The binder covers a surface of β-strands and adjoining loops on a YbjN domain-containing protein from Mycobacteriaceae, where hydrophobic side chains lie among charged and polar ones. The binder is a nanobody (VHH), numbered sequentially along its chain rather than by an antibody scheme. All structures and binding changes described here come from computational prediction, and none is measured.

Target sequence: MATLADRLAAVLAEVLAVDSEPDGALTVRHDGTLASLRVVPIADDLELVSLTQILGWDLPLTMTLRQRAAEQADLSQLGTVTLVEKDAESADAMLRYNFPGTGLTDDALRTLVLLVLAKGVDIRGVLTG

Starting nanobody sequence: QVQLVESGGGLVQAGGSLRLSCAASGFTISNSVLHWYRQAPGKEREWVAAIYGSRGSTHYADSVKGRFTISRDNAKNTVYLQMNSLKPEDTAVYYCNVYGLGGGDDEGNYWGQGTQVTVSS

A model of the two together, with the target as the first chain:
């Protein structure tokens, strides 16, 4: 039987460009963003899908960016917005979402990932616009 | 212990080429966001390029687009910056920066010590 990682790769390849990474992660592209997906075992019969979507590179780390990121994190039901601060003046922006994947159907996996990625694109527009 | 070591800098005439390397130890770069930055004397650090993923979405500052190429070799745990058509304005110390995307916390923003590039006119 196919593993969750194999199912995830196959299901997403139907609708997205998917790259399988040597360490087992999947890299997907959606509407100008990149995301990394990884299956993380947390119990014998329970695996999480860990999704991190890159929303922006080297953004000016202003009070406006901090406020917008915090507001989007508060509003989001599918993931959280984080800033990776590289120094006092710049950060990369991320959307992070973890969900249990073991019991989901292929349709649910596809739908949930696409919804999260679409939300991330919207959030990027708010952070960079 | 995470360590990044840049190399490949030097003196080159305008129009020339150099290839920089950033060798990583203490972590695996395959699931990491990798950047090159540069800093000229008396100036703020400037972002140059970023790469993530095996086929790599690459992104470049406008000032280097078309001249510089970021790449990586996961087997050697090394990221590269190929710099072509060099200009005196490219003179700077070049730094690599890395952080991982695995599993939540992002405390490990790591920088190398830099490698000097000097472009003579």
């Amino acid at each position: 039987m196919a593993t969750l990682a194999d199912r995830l790769a196959a299901v997403l390849a139907e609708v997205l460009a998917v790259d399988s990474e040597p360490d087992g992660a999947l890299t997907v592209r959606h509407d100008g963003t990149l995301a990394s997906l990884r299956v993380v075992p947390i119990a014998d019969d329970l695996e999480l899908v860990s999704l991190t979507q890159i929303l922006g590179w080297d953004l000016p780390l202003t009070m406006t960016l901090r406020q917008r990121a915090a507001e989007q994190a508060d509003l989001s039901q599918l993931g959280t917005v984080t800033l990776v601060e590289k120094d006092a003046e710049s950060a990369d922006a991320m959307l992070r979402y973890n969900f249990p994947g073991t019991g989901l159907t292929d349709d649910a996996l596809r739908t949930l990932v696409l919804l999260v990625l679409a939300k991330g694109v919207d959030i990027r527009g708010v952070l960079t616009g | 212990q995470v360590q990044l070591v840049e190399s490949g800098g030097g003196l080159v005439q305008a129009g020339g080429s150099l290839r920089l390397s950033c060798a990583a130890s203490g972590f695996t770069i395959s699931n990491s966001v990798l950047h090159w930055y540069r800093q000229a004397p008396g100036k703020e650090r400037e972002w140059v390029a970023a790469i993530y993923g095996s086929r790599g979405s690459t992104h470049y500052a406008d000032s280097v687009k078309g001249r510089f190429t970021i790449s990586r070799d996961n087997a050697k745990n090394t990221v590269y910056l190929q710099m072509n058509s060099l200009k005196p304005e490219d003179t700077a110390v070049y730094y690599c920066n890395v952080y991982g995307l695995g599993g939540g916390d992002d405390e490990g923003n790591y920088w190398g010590q830099g490698t000097q590039v000097t472009v003579s006119s």

In the starting model, CDR2 lies against target Asp19, Glu21, Thr27 and Leu34, while CDR3 reaches target Val84, Asp92 and Met94. CDR1 and the framework contribute contacts around target Trp57 and Lys86. Each candidate carries one nanobody mutation and is compared with the parent, the best design up to that point.

The first candidate, p.Tyr99Gly, removes a CDR3 side chain that packs against target Val84, Asp92 and Met94 and hydrogen-bonds to Asp92. Under this variant, interaction with the target is predicted to be disfavoured. No reliable binding pose emerges, probably because glycine supplies neither the ring's packing surface nor its polar tip.

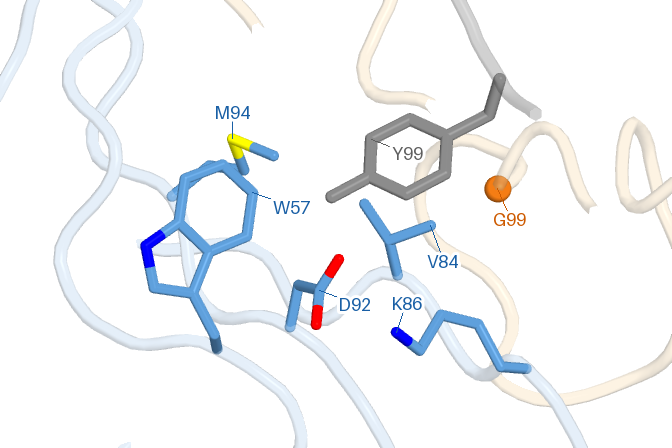
The p.Tyr99Gly variant is overlaid on the parent's pose, with the old side chain in gray, the new residue in orange and target residues, including Val84, Asp92 and Met94, in blue. The close-ups each come from a single predicted structure, whose polar contacts are dashed; a bond that most other predictions lack is treated as absent in the text.

In CDR2, p.Gly56Lys adds a long, positive side chain where the parent makes no steady target contact. With this mutation, the complex is expected to form less readily. The nanobody cannot be placed with confidence. Lost contacts do not explain this, but the loop may need glycine's backbone freedom, or nearby target Arg29 may repel the lysine.

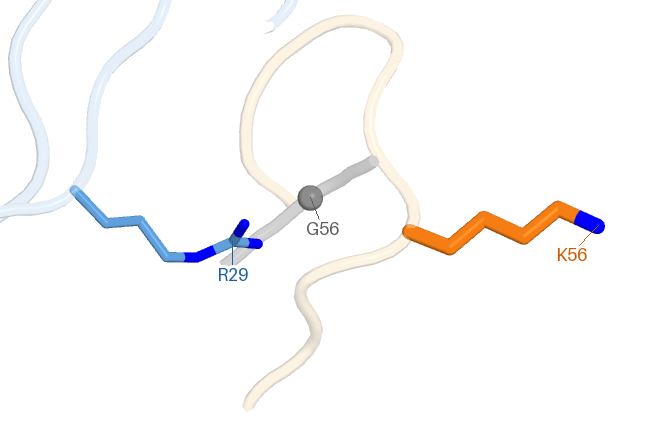
The p.Gly56Lys site is shown with target Arg29.

The mutation p.Ser54Tyr replaces a CDR2 serine that hydrogen-bonds to target Glu21 through both side chain and backbone. The predicted outcome, relative to the parent, is a loss. The docking becomes uncertain. Tyrosine retains a hydroxyl but holds it much farther out, which probably prevents the same close approach to the carboxylate.

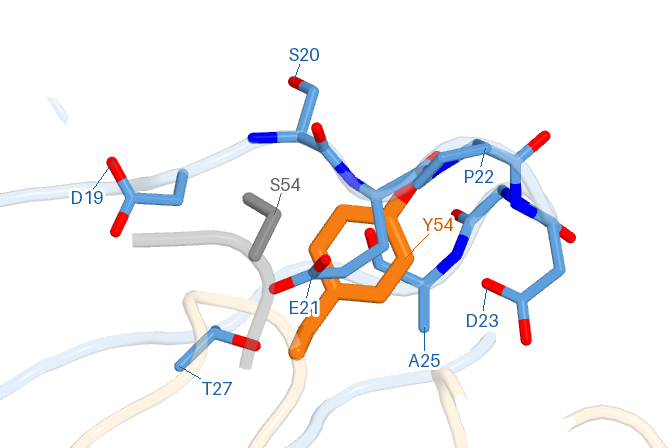
The p.Ser54Tyr variant is superposed on the parent's pose near target Asp19, Glu21 and Thr27.

In CDR1, p.Ser30Gly removes a side chain that only grazes target Asp23. Interaction is computed to be disfavoured, and no dependable pose is found. So faint a contact hardly accounts for the result, although glycine could make the loop less ordered.

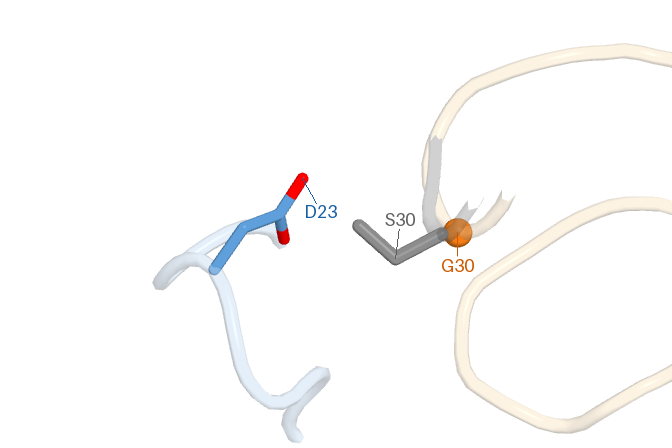
The p.Ser30Gly variant is overlaid on the parent's pose beside target Asp23.

The candidate p.Val33Leu lengthens a CDR1 side chain that rests against target Trp57. The complex is predicted to form less readily. Although the residue stays hydrophobic, the model settles on no clear arrangement, suggesting that the fit beside the indole depends on valine's compact, β-branched shape.

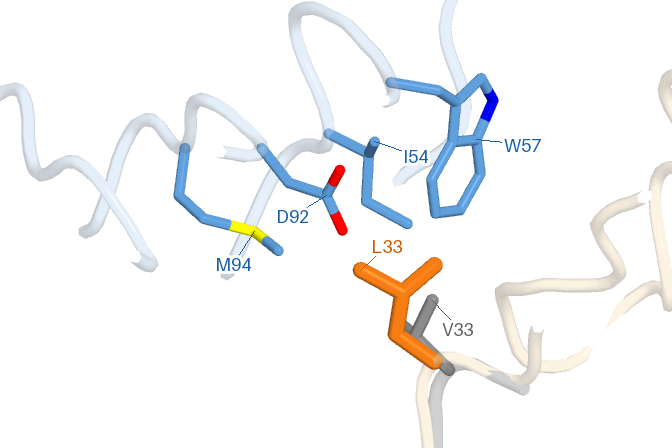
The p.Val33Leu variant is laid onto the parent's pose among target Ile54, Trp57 and Met94.

With p.Ser54Lys, a positive residue replaces the serine that hydrogen-bonds to target Glu21. Against the parent, the modelled binding outcome is a loss. No well-defined complex results, even though lysine complements the local acidic residues in charge. Short-range hydrogen-bond geometry seems to matter more here than charge.

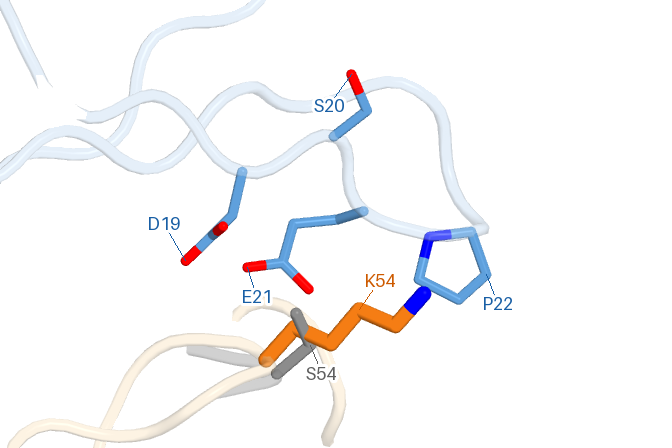
The p.Ser54Lys site is shown with target Asp19, Ser20, Glu21 and Pro22.

In CDR3, p.Leu101Phe enlarges a residue that packs against target Ser36, Ile54 and Met94. Under this variant, interaction is expected to be disfavoured. The pose is left unresolved, perhaps because a rigid, flat ring fits this patch less well than a branched aliphatic group.

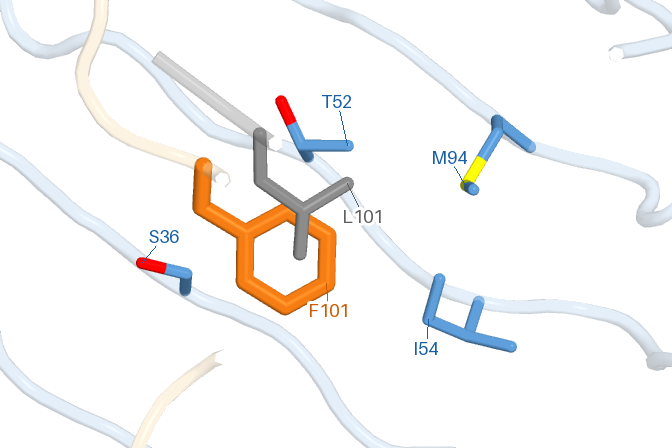
The p.Leu101Phe site is shown with target Ser36, Thr52, Ile54 and Met94.

The mutation p.Asn109Ser shortens a CDR3 residue that hydrogen-bonds to the backbone of target Glu85. The modelled complex forms less readily and has no trustworthy orientation. Serine can also form hydrogen bonds, but it probably lacks the reach of the asparagine amide.

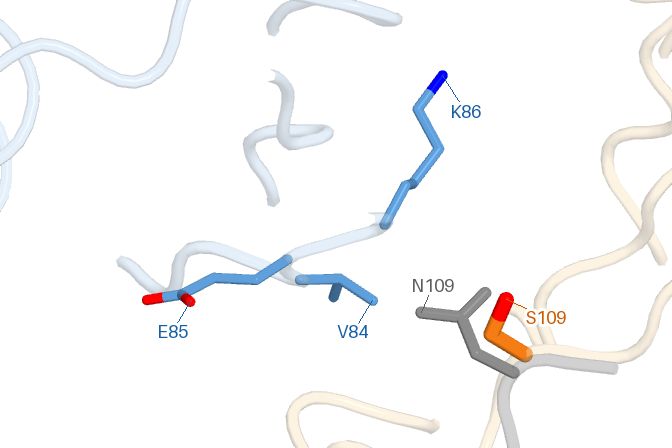
The p.Asn109Ser site is shown beside target Val84, Glu85 and Lys86.

In CDR2, p.Arg55Tyr exchanges an arginine that packs against target Asp19 and forms a salt bridge with it. The predicted result is a loss relative to the parent. No convincing pose remains, consistent with a neutral ring being unable to replace the ion pair.

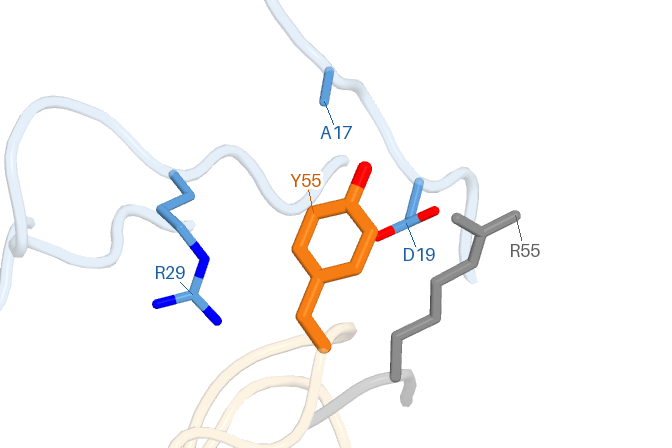
The p.Arg55Tyr site is shown with target Ala17, Asp19 and Arg29.

The candidate p.Val33Pro places a cyclic residue where valine contacts target Trp57. Interaction with the target is predicted to be disfavoured, with no secure placement of the nanobody. Proline is close to valine in size but differs in shape and constrains the backbone. Together with the leucine result, this suggests that hydrophobicity alone is insufficient here.

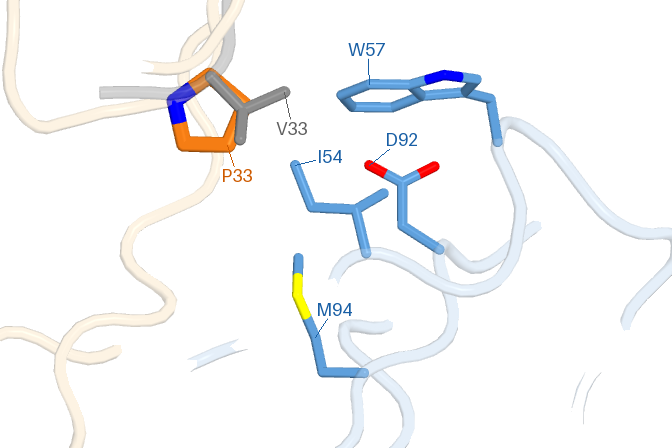
The p.Val33Pro variant is superposed on the parent's pose near target Ile54, Trp57 and Met94.

With p.Tyr99Gln, a flexible amide replaces the tyrosine that lies on target Val84 and Met94 and hydrogen-bonds to Asp92. The complex is expected to form less readily, and its geometry is indeterminate. Glutamine could in principle donate a hydrogen bond, but it probably cannot reproduce the reach and broad packing surface of tyrosine.

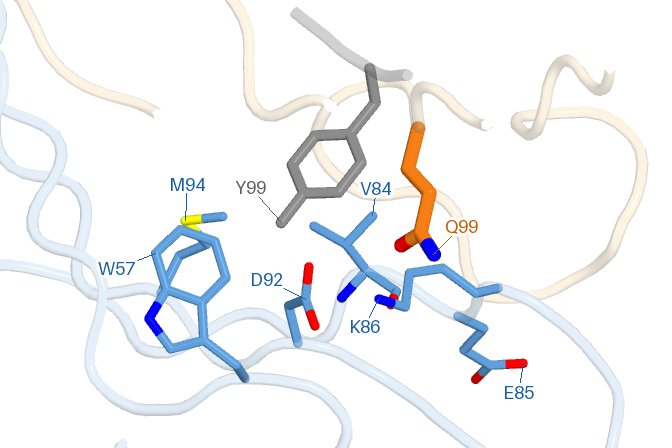
The p.Tyr99Gln variant is overlaid on the parent's pose with target Val84, Lys86, Asp92 and Met94.

The mutation p.Ser54His puts an imidazole in place of the serine paired with target Glu21. Compared with the parent, the computed outcome is a loss. Again the docking is unreliable. Tyrosine, lysine and histidine differ in chemistry but are all larger than serine, so limited room is a plausible common cause.

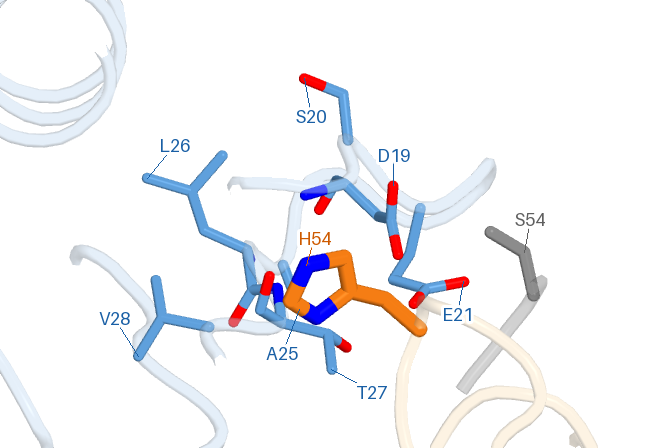
The p.Ser54His variant is laid onto the parent's pose near target Asp19, Glu21 and Thr27.

The candidate p.Arg55His substitutes a shorter, weakly basic residue for the arginine that forms a salt bridge with target Asp19. Under this variant, modelled interaction is disfavoured, and no firm pose is obtained. Histidine is mostly uncharged at neutral pH, so both substitutions at this position point to a need for a long, positive side chain.

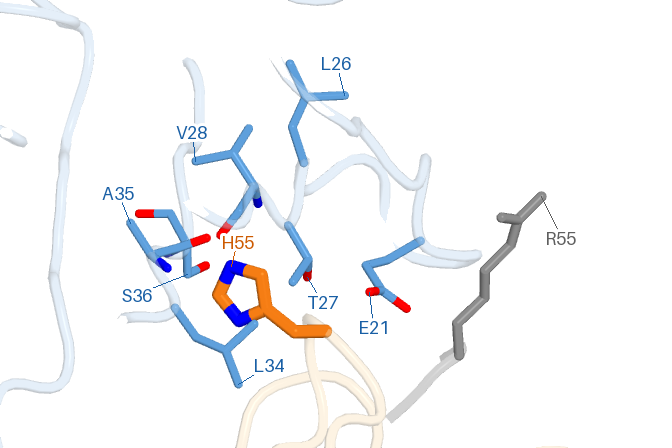
The p.Arg55His variant is superposed on the parent's pose with target Glu21, Thr27, Leu34 and Ser36.

In p.Tyr99Phe, the ring that packs on target Val84 and Met94 is kept, and the hydroxyl that bonds to Asp92 is removed. The complex is predicted to form less readily. Even this small deletion leaves the binding mode uncertain. With the glycine and glutamine results, it suggests that the site needs a hydroxyl held in position by an aromatic ring.

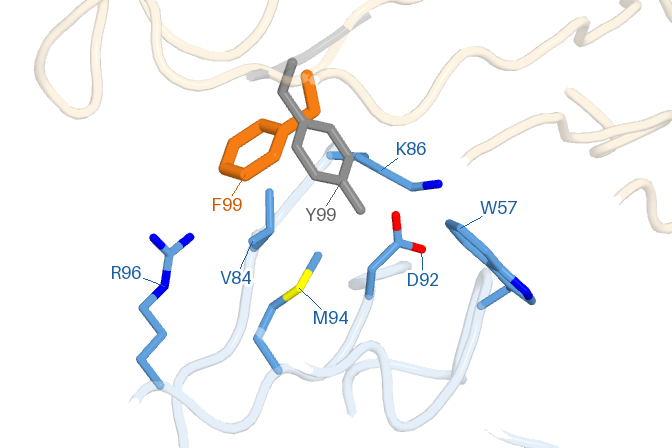
The p.Tyr99Phe variant is overlaid on the parent's pose with target Val84, Asp92, Met94 and Arg96.

The mutation p.Tyr52Phe removes the hydroxyl from a CDR2 tyrosine that packs against target Thr27, Leu34 and Ile54 and hydrogen-bonds to Ser36. The predicted binding outcome is a gain, and this candidate becomes the parent. Phe52 packs against target Thr27, Leu34, Ala35 and Ser36. The hydrogen bond is gone, and neither Phe52 nor nanobody Leu101 now packs steadily on target Ile54. The contacts alone do not clearly explain the gain, but the ring may sit more comfortably on this partly nonpolar patch without a hydroxyl to accommodate. The deletion that is unfavourable next to a carboxylate at position 99 thus appears helpful here.

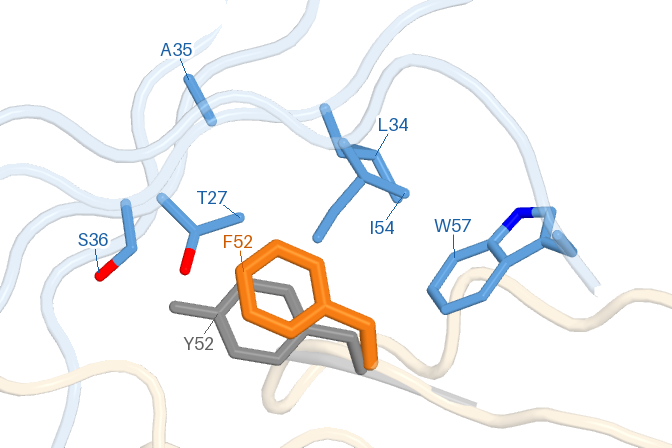
The p.Tyr52Phe site is shown with target Thr27, Leu34, Ala35, Ser36 and Ile54.

On the Phe52 parent, p.Leu101Gln makes polar a CDR3 residue that now only brushes target Ser36, Thr52, Ile54 and Met94. Interaction is predicted to be disfavoured, so leucine is retained. Gln101 forms a hydrogen bond to target Thr52, but this may not repay the cost of taking an amide out of water beside hydrophobic residues. Given the phenylalanine result, the position appears to prefer a medium-sized aliphatic side chain.

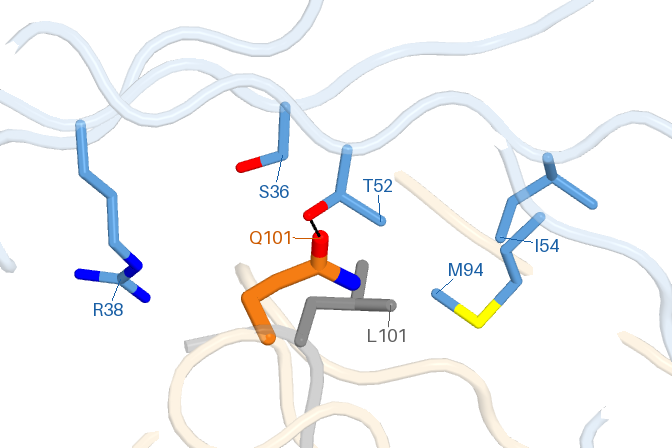
The p.Leu101Gln site is shown with target Ser36, Thr52, Ile54 and Met94.

The candidate p.Asn109Gly removes the CDR3 amide that hydrogen-bonds to the backbone of target Glu85. The complex is expected to form far less readily, and no credible pose is recovered. As with serine, the likely cause is loss of that bond, possibly compounded here by a more flexible loop.

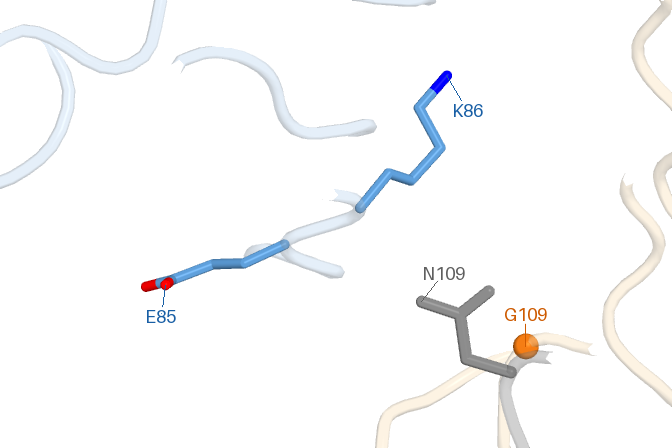
The p.Asn109Gly site is shown beside target Glu85 and Lys86.

The mutation p.Leu34Pro alters the nanobody's own Leu34, a CDR1 residue with no steady target contact. Relative to the parent, the predicted outcome is a large gain, and the mutation is kept. Pro34 makes no steady contact either, but hydrogen bonds appear elsewhere: from nanobody Asn31 to target Arg38, from nanobody Asn97 to target Lys86, and between the backbone of nanobody Leu101 and target Arg96. The effect is presumably indirect. Proline lies between the contacting residues Val33 and His35 and may adjust how CDR1 and the neighbouring CDR3 meet the target.

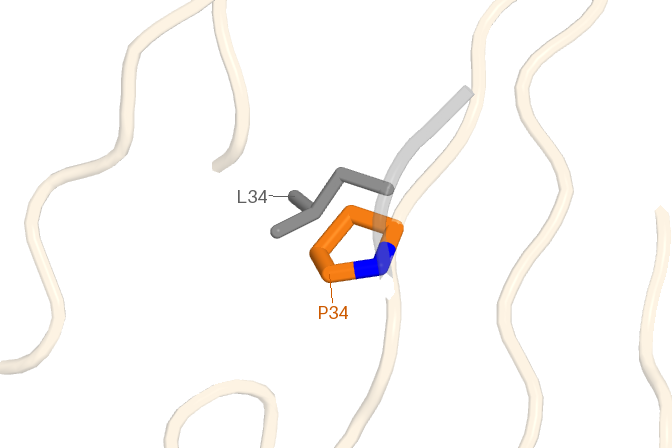
The p.Leu34Pro site is shown with no target residue close enough to be drawn.

The best design overall is p.Leu34Pro/p.Tyr52Phe. It is predicted to bind far better than the starting nanobody, although confidence in its modelled interface is only moderate.

Final nanobody sequence: QVQLVESGGGLVQAGGSLRLSCAASGFTISNSVPHWYRQAPGKEREWVAAIFGSRGSTHYADSVKGRFTISRDNAKNTVYLQMNSLKPEDTAVYYCNVYGLGGGDDEGNYWGQGTQVTVSS

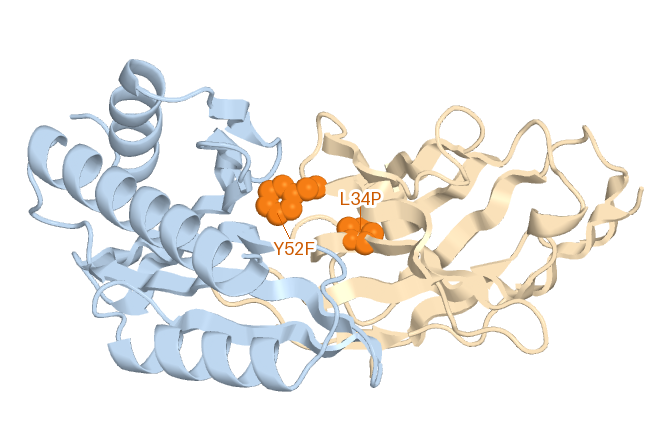
The final complex is shown with the target in pale blue, the nanobody in pale orange and the side chains of Pro34 and Phe52 as orange spheres.

For this target, the predictions favour a binder that pairs precise polar contacts with closely fitting hydrophobic groups. At target Asp19 and Glu21, they favour a long, positive Arg55 and a small, hydrogen-bonding Ser54, with Gly56 left unchanged. The patch running over target Thr27, Leu34 and Ala35 suits the plain aromatic ring of Phe52, which in the final model also reaches Ile54 and Trp57. Target Trp57 suits a compact Val33. In CDR3, the preferred residues are Tyr99 with its hydroxyl on target Asp92, an aliphatic Leu101 near target Ser36 and Thr52, and Asn109 reaching the target Glu85 backbone. Nanobody His35, Tyr37, Asn97 and Trp111 surround target Lys86, and Glu107 forms a salt bridge with target Arg96, although these positions are untested. Pro34 appears to support the interface indirectly.

The predictions argue against added bulk at nanobody positions 33, 54, 56 and 101, proline at 33, a polar amide at 101, loss of the charge at 55 or the hydroxyl at 99, shorter side chains at 109, and glycine at 30.